The starting design is an antibody Fv set against a YdaS family helix-turn-helix protein from Sutterellaceae, possibly one domain of it.

Target: MELSDYWHSLPLAEKERFAKDCGVSKGHMSNVVYGFRKASAELAIKIEKRSRGLVRREKVAPHVEW

Starting design: VH: QVQLQQSGAEVKKPGESLKISCKGSGYTFTDYPIGWVRQMPGKGLEWMGIIDPEESLTRYSPSFQGQVTISADKSISTAYMQWSSLKASDTAMYYCARADDDAPFPGESNLAGQFLIWGQGTMVTVSS VL: DIQMTQSPSTLSASVGDRVTITCRASQSRSRYLAWYQQKPGKAPKLLIYQATNLLSGVPSRFSGSESGTEFTLTISSLQPDDFATYYCQQRKKAFYTFGQGTKLEIK

This is the structural model for those sequences.
Amino acid sequence: MELSDYWHSLPLAEKERFAKDCGVSKGHMSNVVYGFRKASAELAIKIEKRSRGLVRREKVAPHVEW
Amino acid sequence: QVQLQQSGAEVKKPGESLKISCKGSGYTFTDYPIGWVRQMPGKGLEWMGIIDPEESLTRYSPSFQGQVTISADKSISTAYMQWSSLKASDTAMYYCARADDDAPFPGESNLAGQFLIWGQGTMVTVSS
Amino acid sequence: DIQMTQSPSTLSASVGDRVTITCRASQSRSRYLAWYQQKPGKAPKLLIYQATNLLSGVPSRFSGSESGTEFTLTISSLQPDDFATYYCQQRKKAFYTFGQGTKLEIK
């Protein structure tokens, strides 16, 4: 599942919680989703974990050597 | 009561500079990107660019890259578009719009970055 | 570059007609397609988001569909208030592209 599809499926409160659980603000996560910023390897790992594997780290951060 | 209020109409001459504004109210301004859309008289909608006002990160349409500057001042909840040297071909209506990512109602899908909330538009006329 | 090809550019129809407006995306299927209505002198109004979701408050005679790279806006029974210009719009990350527009005129 793409990060953008997962993110846009979440209600506002769940977006805020998901971002917080990944250690970033909602705005920072939105910037990654929109492509204003590249996700760090650390953030990509947290996204995979907190999405329960639905969003794969390799898809979030394809620029990172896994 | 979410609103985008744009600055008033402008009449300018070629070569003059201009900065128009889009003020957001009724929401947390830094939570949503602001897009800009041009409509030349009798023509269609053209997306010009978008800004994340929290970090002032921008993306431009290839057609507008280097033609305008999009900026924001989050301390006053305001986005801007500016030209350093206007041309007659800049005569158009300019809209700002909020890229909304919330569900419009409980139980519905999120808007996924579509433009629900629009400013009223700023008419810019550039003529000799 | 990514293009949206919208057709027809002008459509003449009568009240009560079923009308269909089509957009074709040049590259990939995207759920981030929207339809807007615009009347002269007014800002565009969102009708449909994520290709098929009708915004609350928009009459149920409006519907959106997708098949591959082709997206349609359908008005099942045209009303006088529906004479306007319609735009499709695709989003991919932070980039947006509008179709050229379809002017829906009274016949």

Residues are numbered sequentially along each chain. Heavy CDR-H2 lies against target N31 and the G35–R37 loop, and CDR-H3 against target W7, H8, L12 and K15. Light CDR-L1 meets target S4, D5 and H8, while CDR-L3 reaches H8, Y34 and F36. Nothing here is measured: structures and binding effects alike are computed predictions. Each step modifies the running best and is compared with it.

Is heavy D101Y tolerated without loss of predicted affinity? No, much is lost. In CDR-H3, the aspartate hydrogen-bonds to target W7, rests against H8 and bonds through its backbone to K15. Tyrosine yields no reliable pose, perhaps because a bulky, neutral ring suits this polar spot poorly.

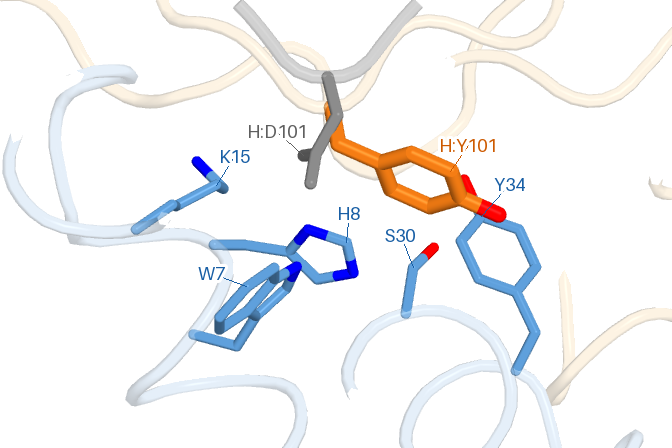
Heavy D101Y overlaid on the earlier pose near target W7, H8 and K15, with the old side chain gray, the new one orange and target residues blue. Here and below, any dashes link polar atoms that lie close in one sampled model; only those that persist from model to model count as bonds in the text.

Does heavy P33F+N110Y do anything to modelled binding? Yes, it strengthens it greatly, and the pair is carried forward. In CDR-H1, P33 makes no lasting contact, whereas F33 lies against target Y34 and F36. In CDR-H3, position 110 trades its contacts with target H8, including a hydrogen bond to the backbone, for packing against S9, L10 and P11. Heavy I50 and D52 give up some packing. Both new rings plausibly bury nonpolar surface, but their contributions cannot be separated.

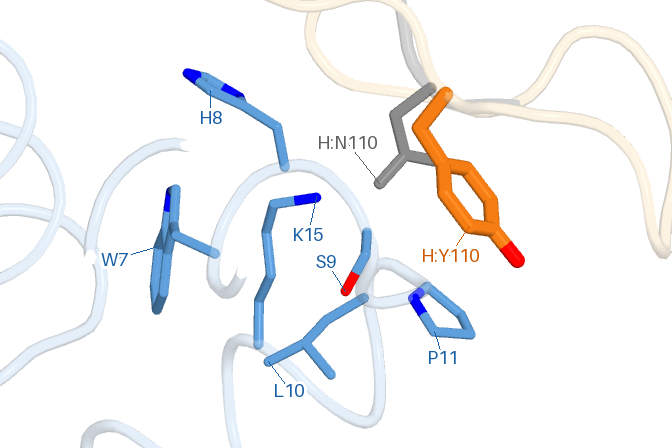
Heavy N110Y beside target H8, S9, L10 and P11.

Is the variant with heavy Y110R + light Y96T predicted to bind more tightly than the running best? No, far more weakly. The pose shifts: heavy R110 leaves target S9–P11, hydrogen-bonding to S30 and N31 and leaning on Y34 and F36. In CDR-L3, light Y96 only grazes target Y34, and threonine keeps no stable contact. Either change could be responsible.

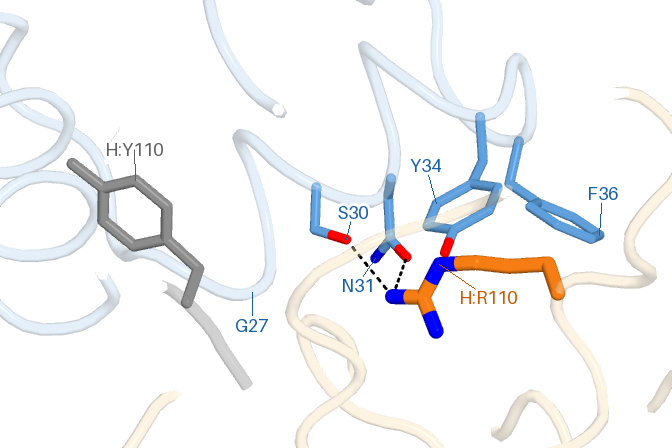
Heavy Y110R near target S30, N31, Y34 and F36, with the old binder overlaid on the new pose.

Is heavy R59Y tolerated without loss of computed affinity? No, it drops sharply. Both CDR-H2 side chains rest on target F36, but only arginine hydrogen-bonds to the backbone of G35. Heavy I50 regains contact with F36, which apparently cannot replace that polar anchor.

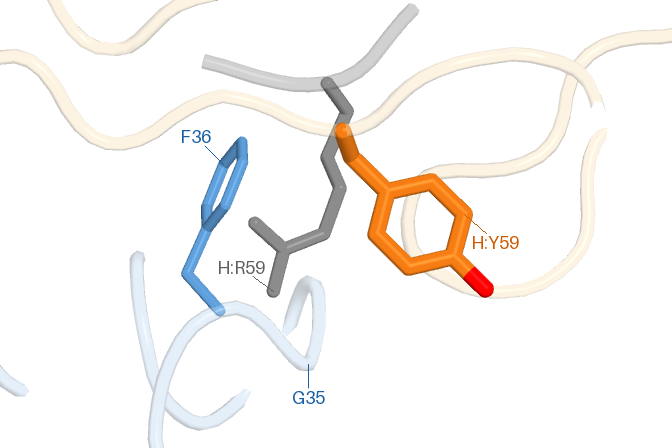
Heavy R59Y beside target G35 and F36.

Does heavy G113R affect predicted binding at all? Yes, it weakens it severely. This CDR-H3 glycine hydrogen-bonds through its backbone to target Y34, and with arginine no dependable pose emerges. The loop may need glycine's small size or backbone freedom to approach so closely.

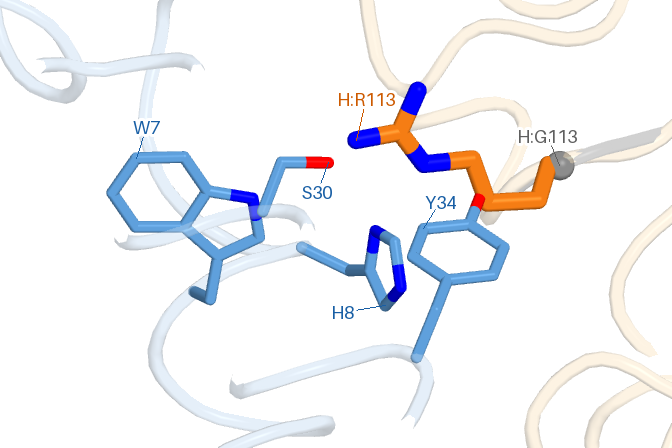
Heavy G113R overlaid on the earlier pose near target H8 and Y34.

Is the heavy L57Q+G113V variant expected to bind more tightly than the running best? No, binding is much weaker, and the pose is uncertain. Polar glutamine replaces a CDR-H2 leucine that nestles against target F36 and R37, while branched valine replaces the glycine bonded to Y34. This fits a need for glycine at 113, but leaves the effect of L57Q alone unknown.

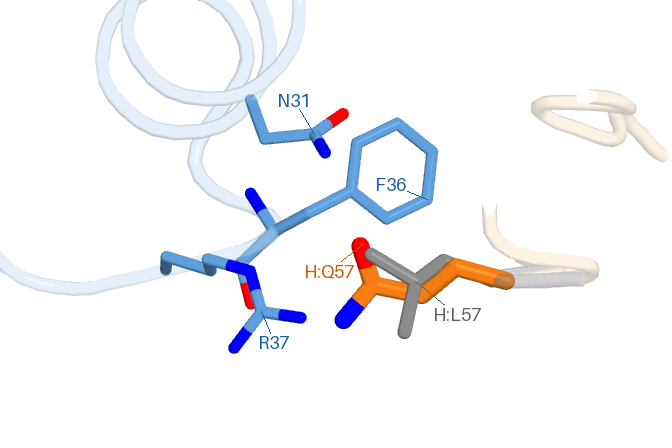
Heavy L57Q overlaid on the earlier pose near target N31, F36 and R37.

Can heavy E55D be tolerated without loss of modelled affinity? No, the loss is large. Both acids in CDR-H2 hydrogen-bond to target N31 and form a salt bridge with R37, so the contacts do not explain it. The shorter aspartate might reach them with poorer geometry.

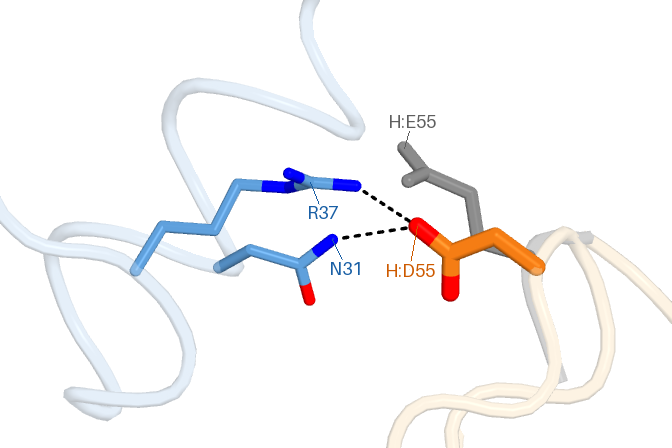
Heavy E55D beside target N31 and R37.

Does heavy D101A+Y110L do anything to computed binding? Yes, it weakens it greatly, leaving no trustworthy pose. Heavy D101 now bonds to target Y34 and, through its backbone, to K15, while Y110 covers S9–P11. The pair removes both a carboxylate and an aromatic ring, and either loss may matter.

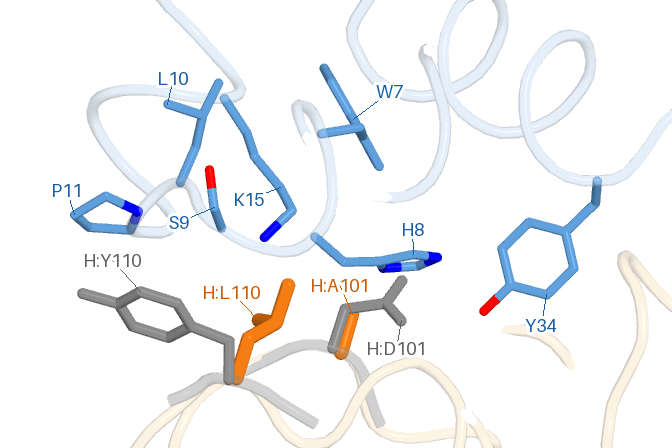
Heavy D101A+Y110L overlaid on the earlier pose near target S9–P11, K15 and Y34.

Is the heavy A112S variant predicted to bind more tightly than the running best? Yes, it binds more tightly and is carried forward. Both alanine and serine in CDR-H3 sit against target H8, and heavy D101 gains packing against Y34. Serine makes no new hydrogen bond to the target, so its small polar side chain may help by settling the loop.

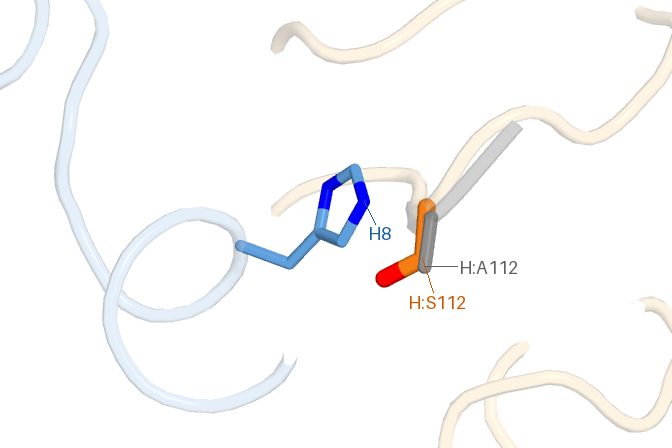
Heavy A112S beside target H8.

Is light Y32H tolerated without loss of expected affinity? No, it falls steeply. The CDR-L1 tyrosine hydrogen-bonds to target S4 and to both the side chain and backbone of D5, while resting on H8. Histidine keeps S4 and H8 but loses D5, probably for lack of reach. Heavy D101 also stops packing against target Y34.

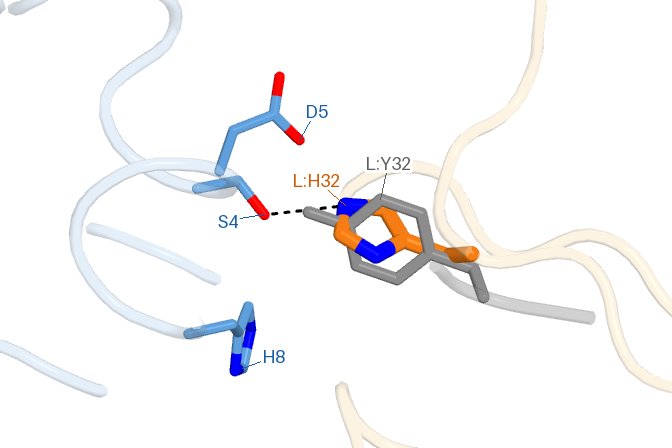
Light Y32H beside target S4, D5 and H8.

Does heavy S112Q alter predicted binding? Yes, it weakens it markedly. Glutamine still touches target H8, but light R91 loses its hydrogen bond to target Y34. Since alanine and serine both fare better, the longer side chain may crowd its surroundings.

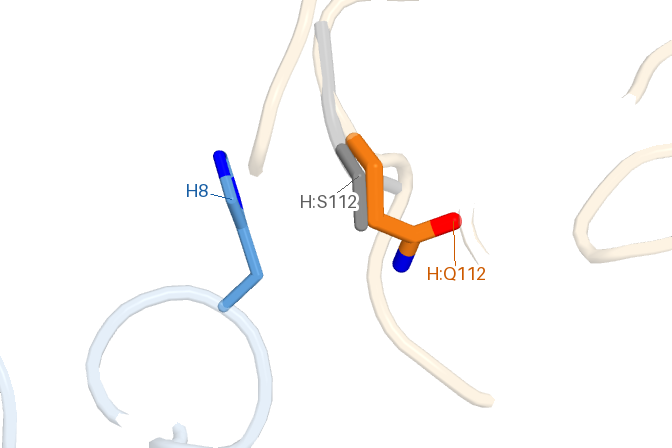
Heavy S112Q beside target H8.

Does the heavy D101E variant bind more tightly than the running best in the model? No, binding is essentially unchanged, and aspartate stays. Glutamate keeps the hydrogen bond and packing with target Y34, loses the backbone bond to K15, and adds a bond to W7 and contact with H8. The shared carboxylate seems to matter more than its exact reach.

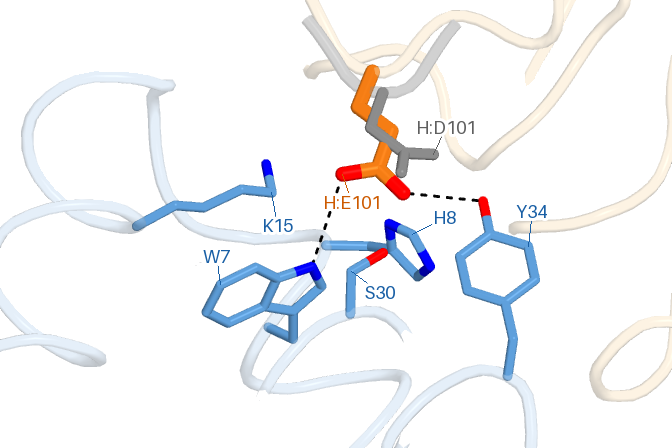
Heavy D101E among target W7, H8, K15 and Y34.

Is heavy L111V tolerated without loss of predicted affinity? No, there is a large drop. The CDR-H3 leucine merely brushes target H8, and valine makes no lasting contact. Yet target Y34 loses both its packing with heavy D101 and its bond to light R91, suggesting that leucine supports the loop's shape.

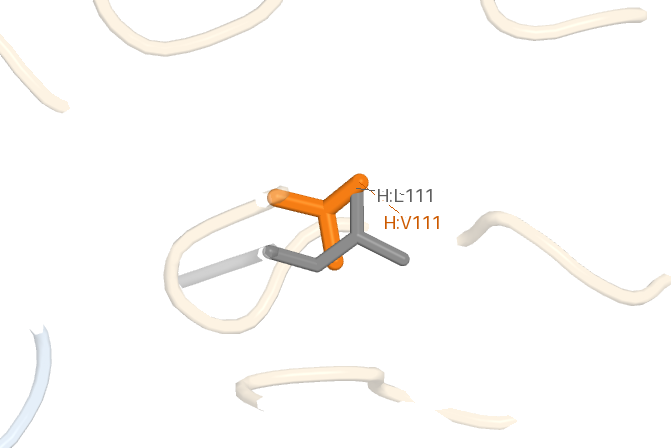
Heavy L111V, with no target residue near enough to be drawn.

Does heavy D102S do anything to modelled binding? Not really, it is neutral and is not kept. Serine preserves this CDR-H3 position's contact with target L12 and adds a hydrogen bond to K15. Heavy D31 gains contact with target L12 and a salt bridge with K26, but nears the like-charged E16. Heavy L57, D101 and Y110 lose packing against target R37, Y34 and L10 respectively, so gains and losses may cancel.

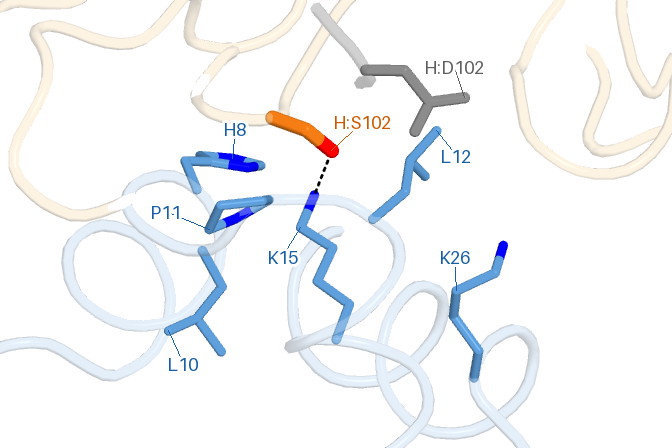
Heavy D102S near target L12, K15 and K26.

Is the heavy F33W variant expected to bind more tightly than the running best? No, far more weakly. Phenylalanine fits against target Y34 and F36, whereas tryptophan gives no convincing pose. Its double ring may be too large for the space.

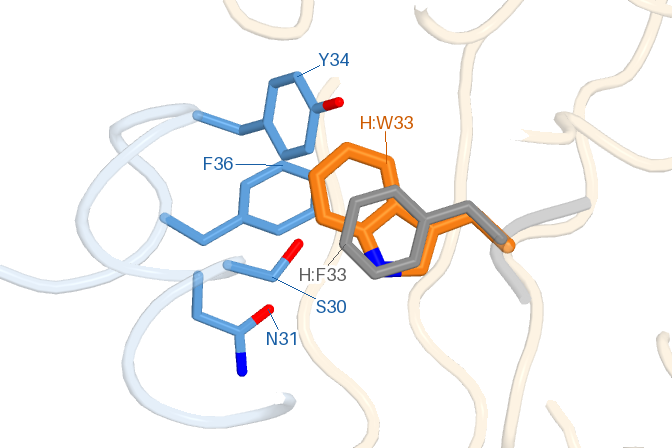
Heavy F33W overlaid on the earlier pose near target Y34 and F36.

Is heavy D101G tolerated without loss of computed affinity? No, the loss is severe and the pose unresolved. Glycine removes the side chain that bonds to and rests on target Y34, and may loosen the backbone that meets K15. Of the residues tried here, only the two acids hold up.

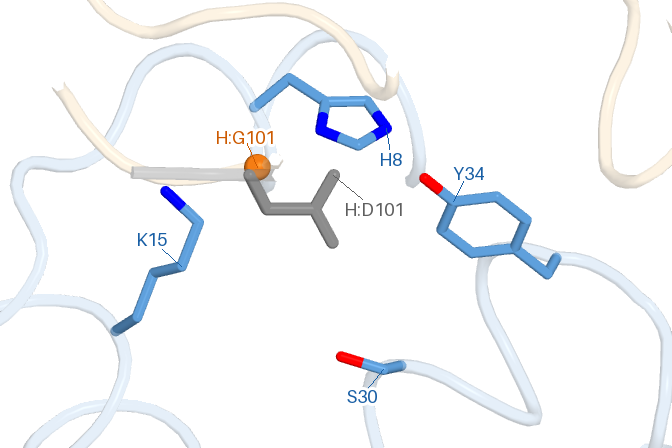
Heavy D101G overlaid on the earlier pose near target K15 and Y34.

The best design overall carries heavy P33F+N110Y+A112S. It is predicted to bind far better than the start, with a confidently modelled interface.

Final design: VH: QVQLQQSGAEVKKPGESLKISCKGSGYTFTDYFIGWVRQMPGKGLEWMGIIDPEESLTRYSPSFQGQVTISADKSISTAYMQWSSLKASDTAMYYCARADDDAPFPGESYLSGQFLIWGQGTMVTVSS VL: DIQMTQSPSTLSASVGDRVTITCRASQSRSRYLAWYQQKPGKAPKLLIYQATNLLSGVPSRFSGSESGTEFTLTISSLQPDDFATYYCQQRKKAFYTFGQGTKLEIK

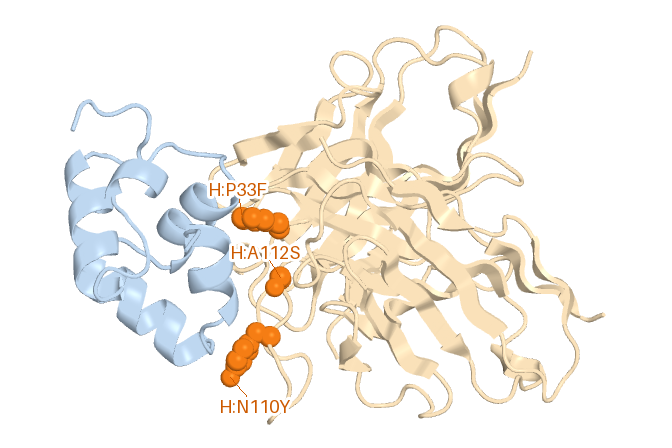
The whole final complex, with the target pale blue, the binder pale orange and side chains that differ from the start as orange spheres.

The predictions favor a binder that surrounds target Y34 and F36 while also holding the region around H8. Phenylalanine at heavy 33 and tyrosine at heavy 110, favored as a pair, cover target Y34/F36 and L10/P11 respectively. Heavy L57 and light R91 and A94 add further contacts around the target's two aromatic rings.

Among polar contacts, the predictions favor arginine at heavy 59 for the target G35 backbone, glutamate at heavy 55 for N31 and R37, an acid at heavy 101 for Y34, and tyrosine at light 32 for S4 and D5. CDR-H3 does best with leucine at 111, a small serine at 112 and glycine at 113, while 102 accepts aspartate or serine. The changes to avoid are extra bulk at heavy 33, 112 or 113, loss of the acid at heavy 101, and shorter side chains at heavy 55, heavy 111 or light 32, even when the substitution looks conservative.